# Mutating a minibinder against methionine sulfoxide reductase MsrA

The starting design is a 94-residue minibinder that lays its third strand and second helix against a loop of the target, peptide methionine sulfoxide reductase MsrA from Betaproteobacteria. All structures and outcomes here are unverified predictions, not measurements.

Target: MVETTFLAGGCFWCLEAVFQRVRGVSRVQSGYMGGELAQPSYEKICSGRTGHAEVVCVHFDPAQVSFESLLEIFFAIHDPTTLNRQGHDIGSQYRSAVFAVGSQQLEQAQAFLQRLGQSGHYKDPIVTQLQLVTEAEFTGQAGITSKTFWPAEADHDNYFDRNPYQGYCMAVVRPKVEKAASLFADRLA

Starting binder: KKKLKLRIFAKVENKEQLEAVKEALEELKELREELPELGDVDFNFQTGIEFKEPSKLGITEEEIEEIADELDEVFMELYEEHGVSVRMFVEEED

Here is the predicted structure of the unmutated complex.
């Protein structure tokens, strides 16, 4: 019933703030995924050398919001054409990536990326990484690998809602929340 | 009237990365001399770069974004050559 997916597209405060507002999304959890370092700290991630991306783990009810609808929102709020960068945030932790849970999500994401790349909307090639993961992999039950998801420290939970006037939140997070509200008003709670 | 500042955060973990950041700051100093509206730039390696008194210089949000775009190229070179990651954003002063 509830599905899970992992989206990386810049600072996870931005992604958390947007996806928490999507109707049919029951939980958004910020964290790290894609690198080999186990139990990474935020400070280690900020070095840009762990291989981890900042991600959000999105729990959603596919009867209320489709995975394709989540991808529409995701690609509207970040630039998928900048390698190891999102806006003015530079480093591999800010890269565009989708960690698709299971083959159905992978196939949907592949088809979505192909259509997006052929749309003529972007001046540069789409560089979003697409990775297949299973529940046993992202929970670590199949062993610790680069497909294992690591939750971020509790201080990051609901960061935008707790700190709406903090400088980064006003300058970077709020415009993305407002863009999502403008483009997808009928899908937000 | 709103006051704006640009904050840049560079994480430096070794001497090679420190020297690369210092070289990039020298390039920023040259840019600042070409754009006297920027004022002085103070750099703190753990807290970023803050433009001194940009509102007194009459600098617009558009001009700050143009400067940020130019700095992006410099900082992309830092990342590609030396592995220095950067977070940068424009902030309004209260």
């Amino acid at each position: 019933m509830v599905e899970t997916t992992f989206l990386a597209g810049g600072c996870f405060w931005c992604l958390e703030a947007v996806f928490q507002r999507v109707r049919g999304v029951s939980r958004v959890q910020s964290g790290y995924m894609g690198g080999e370092l186990a139990q990474p700290s935020y400070e280690k991630i900020c070095s840009g050398r762990t291989g981890h991306a900042e991600v959000v783990c999105v729990h959603f009810d596919p009867a209320q919001v489709s995975f394709e609808s989540l991808l529409e929102i995701f690609f509207a709020i970040h630039d998928p054409t900048t390698l190891n960068r999102q806006g003015h945030d530079i480093g591999s932790q800010y890269r565009s990536a989708v960690f698709a849970v299971g083959s159905q999500q992978l196939e949907q994401a592949q088809a979505f990326l192909q259509r997006l790349g052929q749309s003529g909307h972007y001046k540069d090639p789409i560089v979003t990484q697409l990775q297949l993961v299973t529940e046993a992999e992202f929970t670590g039950q199949a062993g610790i690998t680069s497909k294992t998801f690591w939750p971020a420290e509790a201080d990051h939970d609901n960061y935008f809602d707790r700190n709406p006037y903090q400088g980064y939140c006003m300058a970077v997070v709020r415009p993305k929340v407002e863009k999502a509200a403008s483009l997808f008003a009928d899908r937000l709670a | 009237k709103k006051k704006l500042k640009l904050r840049i955060f560079a994480k430096v973990e070794n001497k090679e990365q420190l020297e690369a950041v210092k070289e990039a700051l020298e390039e920023l100093k040259e840019l600042r001399e070409e754009l006297p509206e920027l004022g002085d730039v103070d750099f703190n390696f753990q807290t970023g770069i803050e433009f001194k008194e940009p509102s007194k210089l009459g600098i617009t949000e558009e001009e700050i974004e143009e400067i940020a775009d130019e700095l992006d190229e410099v900082f992309m070179e830092l990342y590609e050559e030396h592995g220095v990651s950067v977070r940068m954003f424009v902030e309004e002063e209260d």

Binder Val86 and Met88 pair backbone to backbone with target Ile90 and His88, while Arg87, between them, forms a salt bridge with target Asp89. Helix 2 covers the same loop, and binder Lys11 and Glu13 form salt bridges with target Glu43 and Arg49. Each design is compared with the working design, the best so far.

## The pairing strand and its neighbors

The predicted affinity of Q17Y/V90P comes out behind the starting design. Binder Gln17 and Val90 only graze the target, and the variant has no reliable pose. Proline lacks a backbone NH and may disrupt strand 3, though the tyrosine could also matter.

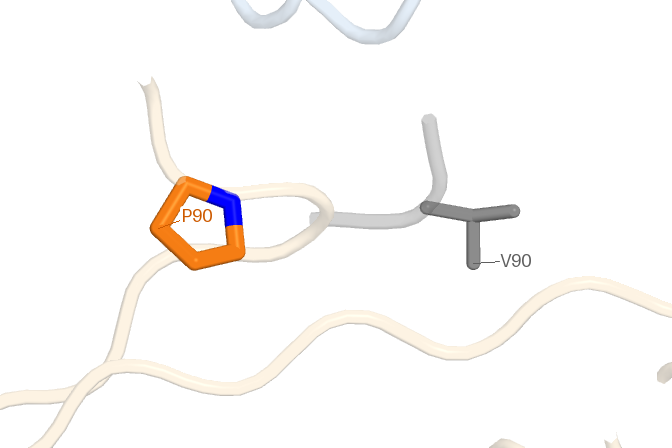
V90P overlaid on the earlier pose, with no target residue near enough to draw; close-ups show old side chains gray, new ones orange and target residues blue. The close-ups each come from a single predicted structure, whose polar contacts are dashed; only those that persist from model to model count as bonds in the text.

For S85T/F89Y, the prediction is improved binding, and this becomes the working design. Where serine only brushes the surface, binder Thr85 hydrogen-bonds to the backbone of target Cys46 and rests on target Gly91. Binder Tyr89 keeps phenylalanine's contacts with target Gly167, Tyr168 and Ala171. Threonine suits strands and adds only a methyl, a plausible fit, but neither mutation is tested alone.

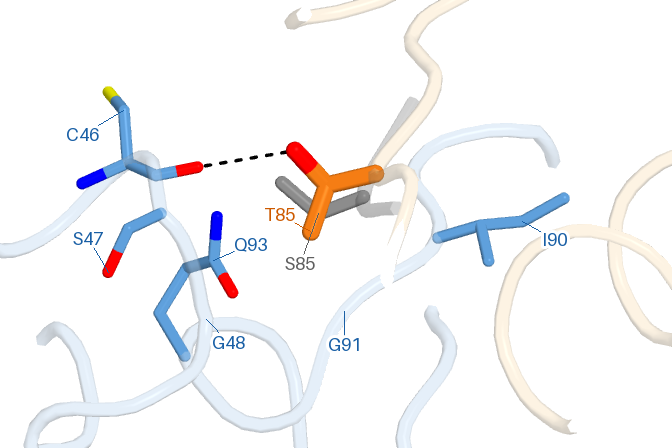
S85T beside target Cys46, Ile90 and Gly91.

According to the model, D40V/M76Y leaves binding about the same, so it is not kept. Binder position 40 has no lasting target contact either way. Binder Tyr76 retains methionine's packing on target Arg85 and Ile90 and adds a hydrogen bond to target Leu83's backbone. Binder Asp72 meanwhile loses its salt bridge to target Arg85, perhaps offsetting that gain.

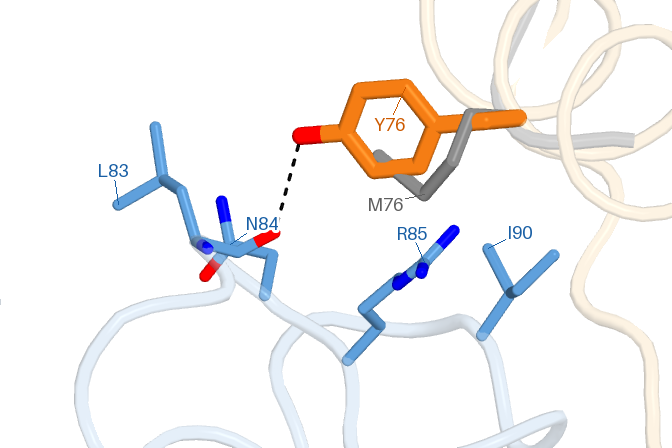
M76Y beside target Leu83, Arg85 and Ile90.

## The edges of the interface

Introducing E13D/E65D is predicted to impair binding severely, leaving no dependable pose. In the working design, binder Glu13 pairs with target Arg49, and binder Glu65 hydrogen-bonds to target His88. Aspartate keeps the charge but is one carbon shorter, so either contact may fall out of reach.

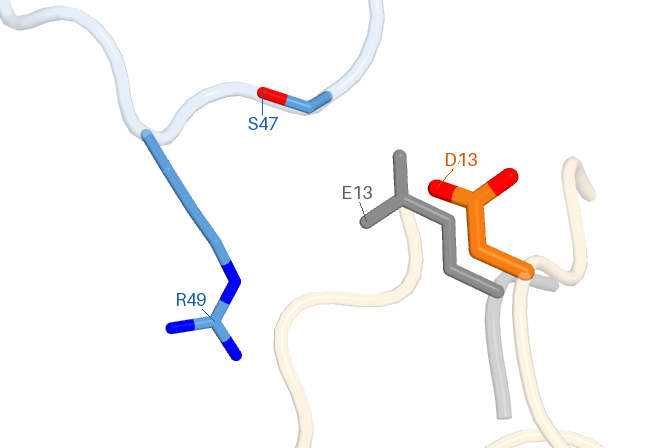
E13D beside target Ser47 and Arg49.

The computed affinity of E13L/T85I comes out far behind the working design, and its placement is uncertain. Leucine cannot make binder Glu13's salt bridge, and isoleucine replaces binder Thr85's hydroxyl with a larger, nonpolar group. Either change could be responsible.

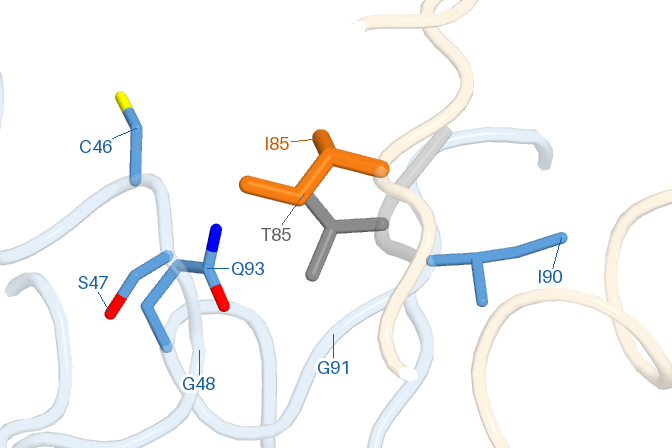
T85I overlaid on the earlier pose, near target Cys46, Ile90 and Gly91.

With E65D/A68R, the prediction is much weaker binding and no trustworthy pose. Binder Ala68 packs against target His88, where arginine may simply not fit. E65D also appears in the earlier heavy loss, so crowding is only one explanation.

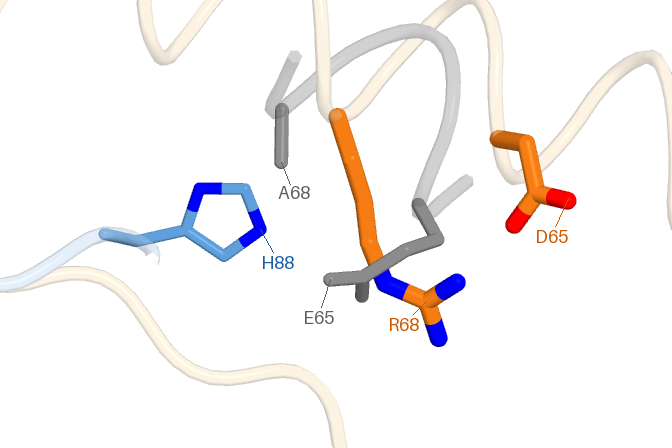
A68R and E65D overlaid on the earlier pose, near target His88.

## Strand 3 and the contacts around it

According to the model, R87Q/Y89V decreases binding. Binder Arg87 has a salt bridge to target Asp89 and hydrogen bonds to target Tyr42, Tyr94 and Tyr168. Glutamine is shorter and neutral, while valine offers much less surface than binder Tyr89. The pose is too uncertain to show which matters.

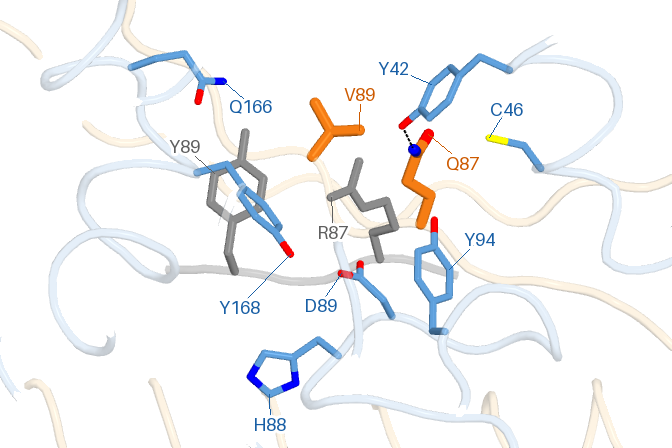
R87Q and Y89V with target Tyr42, Asp89, Tyr94 and Tyr168.

In this binder, M76Q/V86I is expected to impair binding. Binder Gln76 only skims target Arg85 and Ile90, which methionine packs against, and binder Arg87 loses its packing on target Tyr94. Binder Ile86 preserves valine's contacts, so the polar glutamine is the likelier cause.

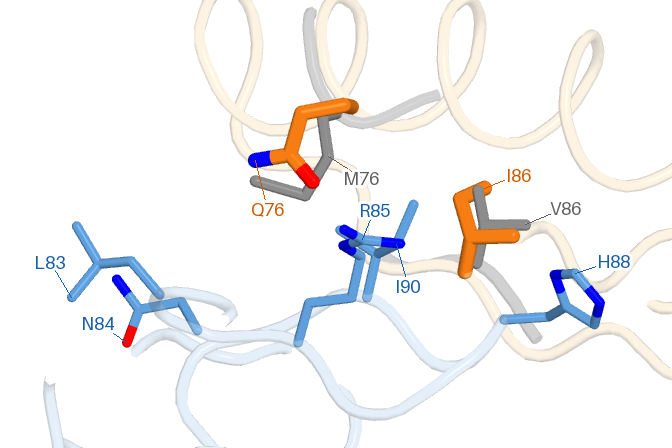
M76Q and V86I with target Arg85, His88 and Ile90.

The predicted affinity of K11Y/V86A comes out ahead, making it the working design. Binder Lys11 by now scarcely reaches the target, whereas Tyr11 hydrogen-bonds to target Glu43's backbone and lies against target Cys46 and Ser47. Binder Ala86 gives up packing on target Ile90 but keeps the backbone pairing. The ring probably supplies the gain, although it is not tested separately.

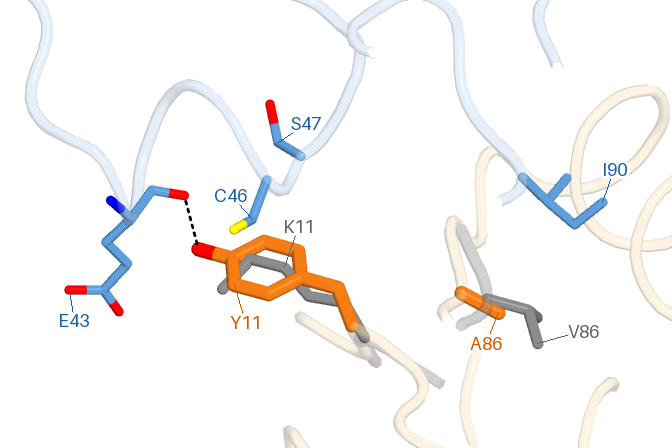
K11Y and V86A with target Glu43, Cys46, Ser47 and Ile90.

For A68S/T85Y, the modelled result is sharply weakened binding, without a reliable pose. Binder Ala68 now makes only slight contact with target His88, but binder Thr85 sits close against target Cys46 and Gly91. A tyrosine ring may be too large there.

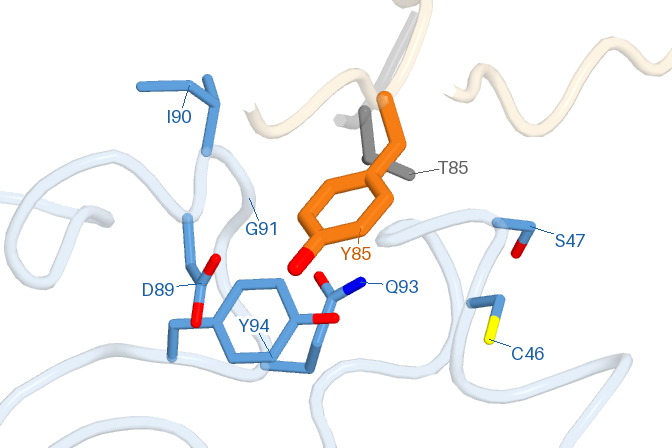
T85Y overlaid on the earlier pose, near target Cys46, Gly91 and Tyr94.

The model has T85Y/E91T decreasing binding greatly, again with no settled placement. Binder Glu91 only grazes target Gly167, so the shared T85Y is the stronger suspect. Together with the isoleucine variant, this suggests that binder position 85 has little spare room.

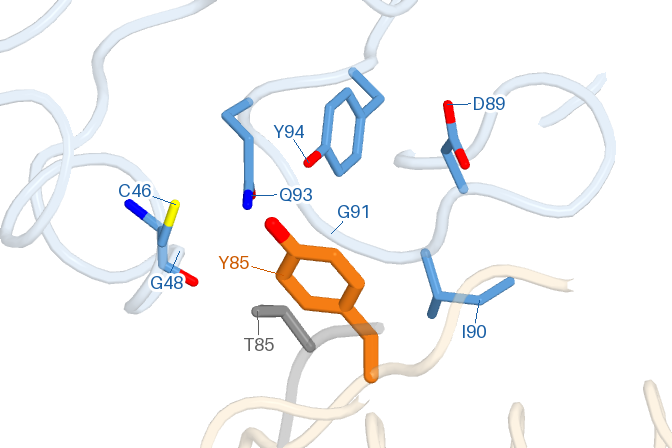
T85Y overlaid on the earlier pose, near target Cys46, Asp89 and Gly91.

Introducing R87Y/E91R is predicted to impair binding badly, and the pose becomes uncertain. Binder Arg87 reaches among target Tyr42, Asp89, Tyr94 and Tyr168, where a rigid, neutral ring may be a poor substitute for a flexible cation. The charge reversal at binder position 91 could also contribute.

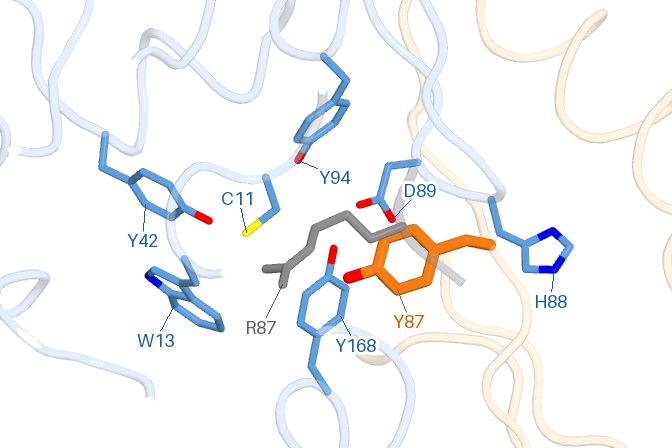
R87Y overlaid on the earlier pose, among target Trp13, Tyr42, Asp89, Tyr94 and Tyr168.

## Helix 2 and the surrounding positions

The computed affinity of G58E/D72A comes out ahead, and both mutations carry forward. Binder position 58 stays clear of the target. Binder Ala72 still packs on target His88 but loses aspartate's hydrogen bond to it, a role binder Asp69 takes up. Binder Glu73 gains a salt bridge to target Arg85 and binder Gln46 meets target Glu43, while binder Arg87 loses its bond to target Tyr42. The small, helix-friendly alanine may let its neighbors settle closer.

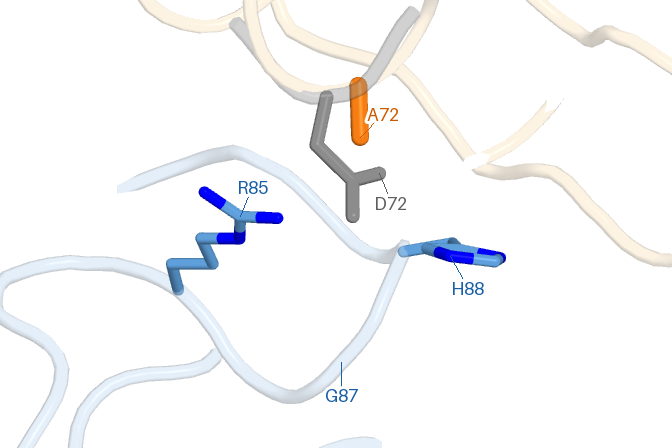
D72A beside target Arg85, Gly87 and His88.

For G48F/I67V, predicted binding is essentially unchanged, and the working design stays. Neither binder position holds a target contact before or after. Binder Gln46 loses its packing on target Glu43, apparently at little cost.

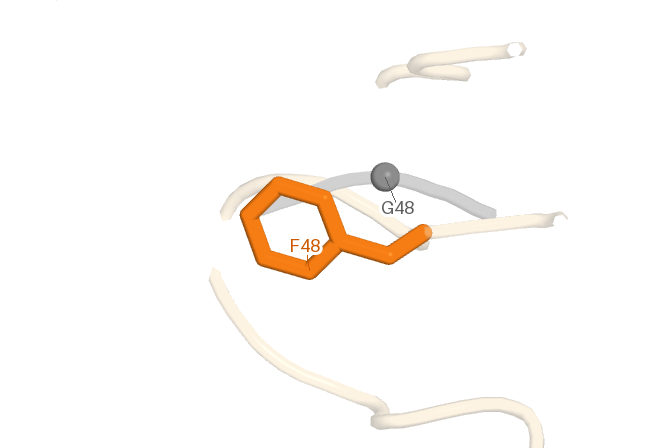
G48F, with no target residue near enough to draw.

According to the model, Y79S/Y89M decreases binding steeply and leaves no credible pose. Binder Tyr79 covers target Asn84, Ile90 and Gly91 and hydrogen-bonds to target Ser92's backbone, a span serine cannot match. Methionine also removes the flat ring that binder Tyr89 lays on target Gly167, Tyr168 and Ala171. Either loss might suffice.

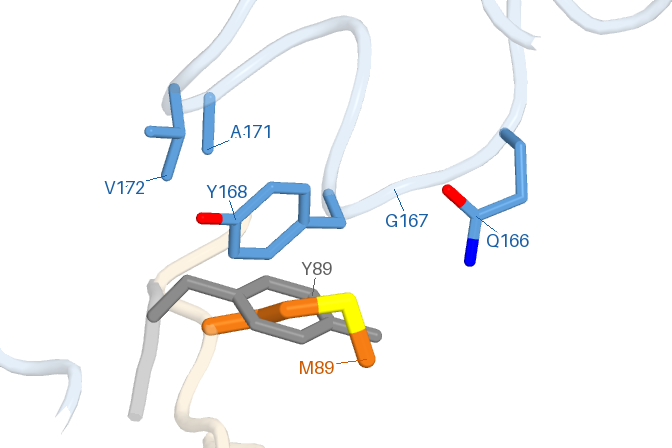
Y89M beside target Gly167, Tyr168 and Ala171.

In this binder, E65P/R87L is expected to impair binding heavily, with placement again unresolved. Binder Glu65 now hardly reaches target His88, but proline could distort helix 2. Leucine lacks the length and charge that binder Arg87 brings to target Asp89 and Tyr94.

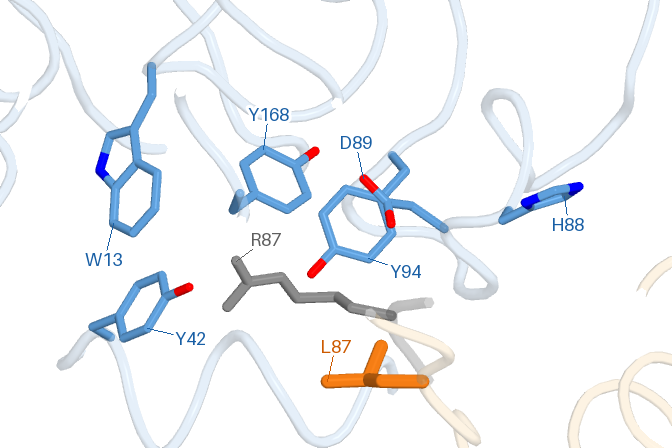
R87L overlaid on the earlier pose, near target Tyr42, Asp89 and Tyr94.

The predicted affinity of G39I/Q46E/E73D/M76Y comes out ahead, so it becomes the working design. Binder Ile39, like the glycine before it, has no stable target contact, and binder Glu46 loses glutamine's contact with target Glu43. Binder Asp73 keeps the salt bridge to target Arg85, while binder Tyr76 again adds a hydrogen bond to target Leu83. Gaining that bond without losing a salt bridge may explain the difference from D40V/M76Y, but none of these mutations is isolated.

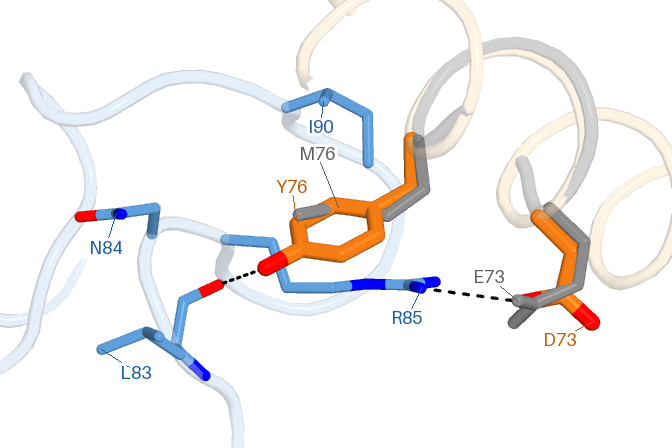
M76Y and E73D with target Leu83, Arg85 and Ile90.

For F75I/Y79W, the prediction is weakened binding. Binder Ile75 packs on target Ile90, which phenylalanine only brushes, and binder Trp79 spreads across target Gly48, Ile90, Gly91 and Ser92. Small gains appear elsewhere too. However, tyrosine's packing on target Asn84 and hydrogen bond to target Ser92 disappear, suggesting that extra surface does not replace a well-placed hydroxyl.

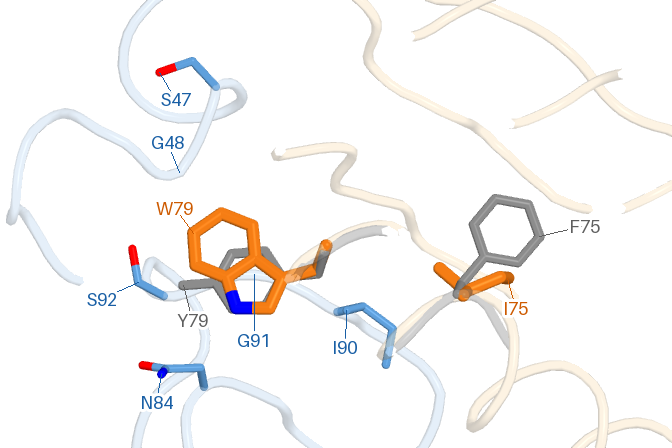
Y79W and F75I with target Gly48, Asn84, Ile90 and Ser92.

## The interface as a whole

The best design is the one produced by G39I/Q46E/E73D/M76Y, which also inherits S85T/F89Y, K11Y/V86A and G58E/D72A. It is predicted to bind far better than the start, with a confidently modelled interface.

Final binder: KKKLKLRIFAYVENKEQLEAVKEALEELKELREELPELIDVDFNFETGIEFKEPSKLEITEEEIEEIADELADVFYELYEEHGVTARMYVEEED

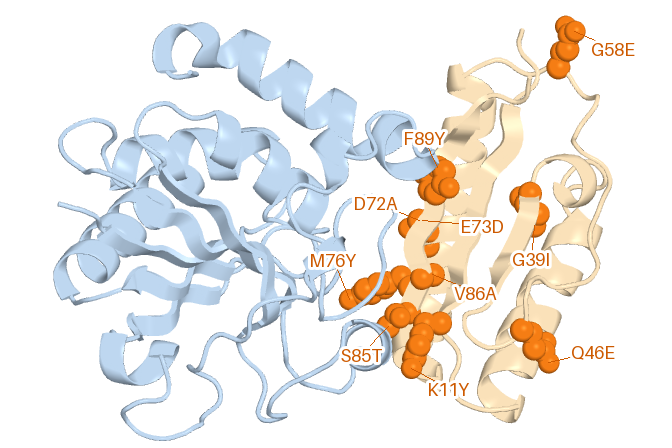
The final complex, with the target pale blue, the binder pale orange and side chains that differ from the start as orange spheres.

The predictions favor a strand paired with target His88 and Ile90 through the backbones of binder positions 86 and 88, with alanine sufficient at 86. Along that strand, they favor a small hydroxyl-bearing residue at 85, arginine at 87 beside target Asp89 and Tyr94, and an aromatic ring at 89 against target Gly167, Tyr168 and Ala171.

Around the strand, the favored design places tyrosines at binder positions 11, 76 and 79, each combining packing with a hydrogen bond to target backbone. Binder Glu13, Asp69 and Asp73 meet target Arg49, His88 and Arg85, respectively, and a small Ala72 rests on target His88.

The predictions argue against bulk at binder positions 68 and 85, replacing Glu13, Glu65, Tyr79 or Arg87, glutamine at 76, and proline in the contacting helix or strand. Each warning comes from combined mutations, so the blame on any single position remains an inference.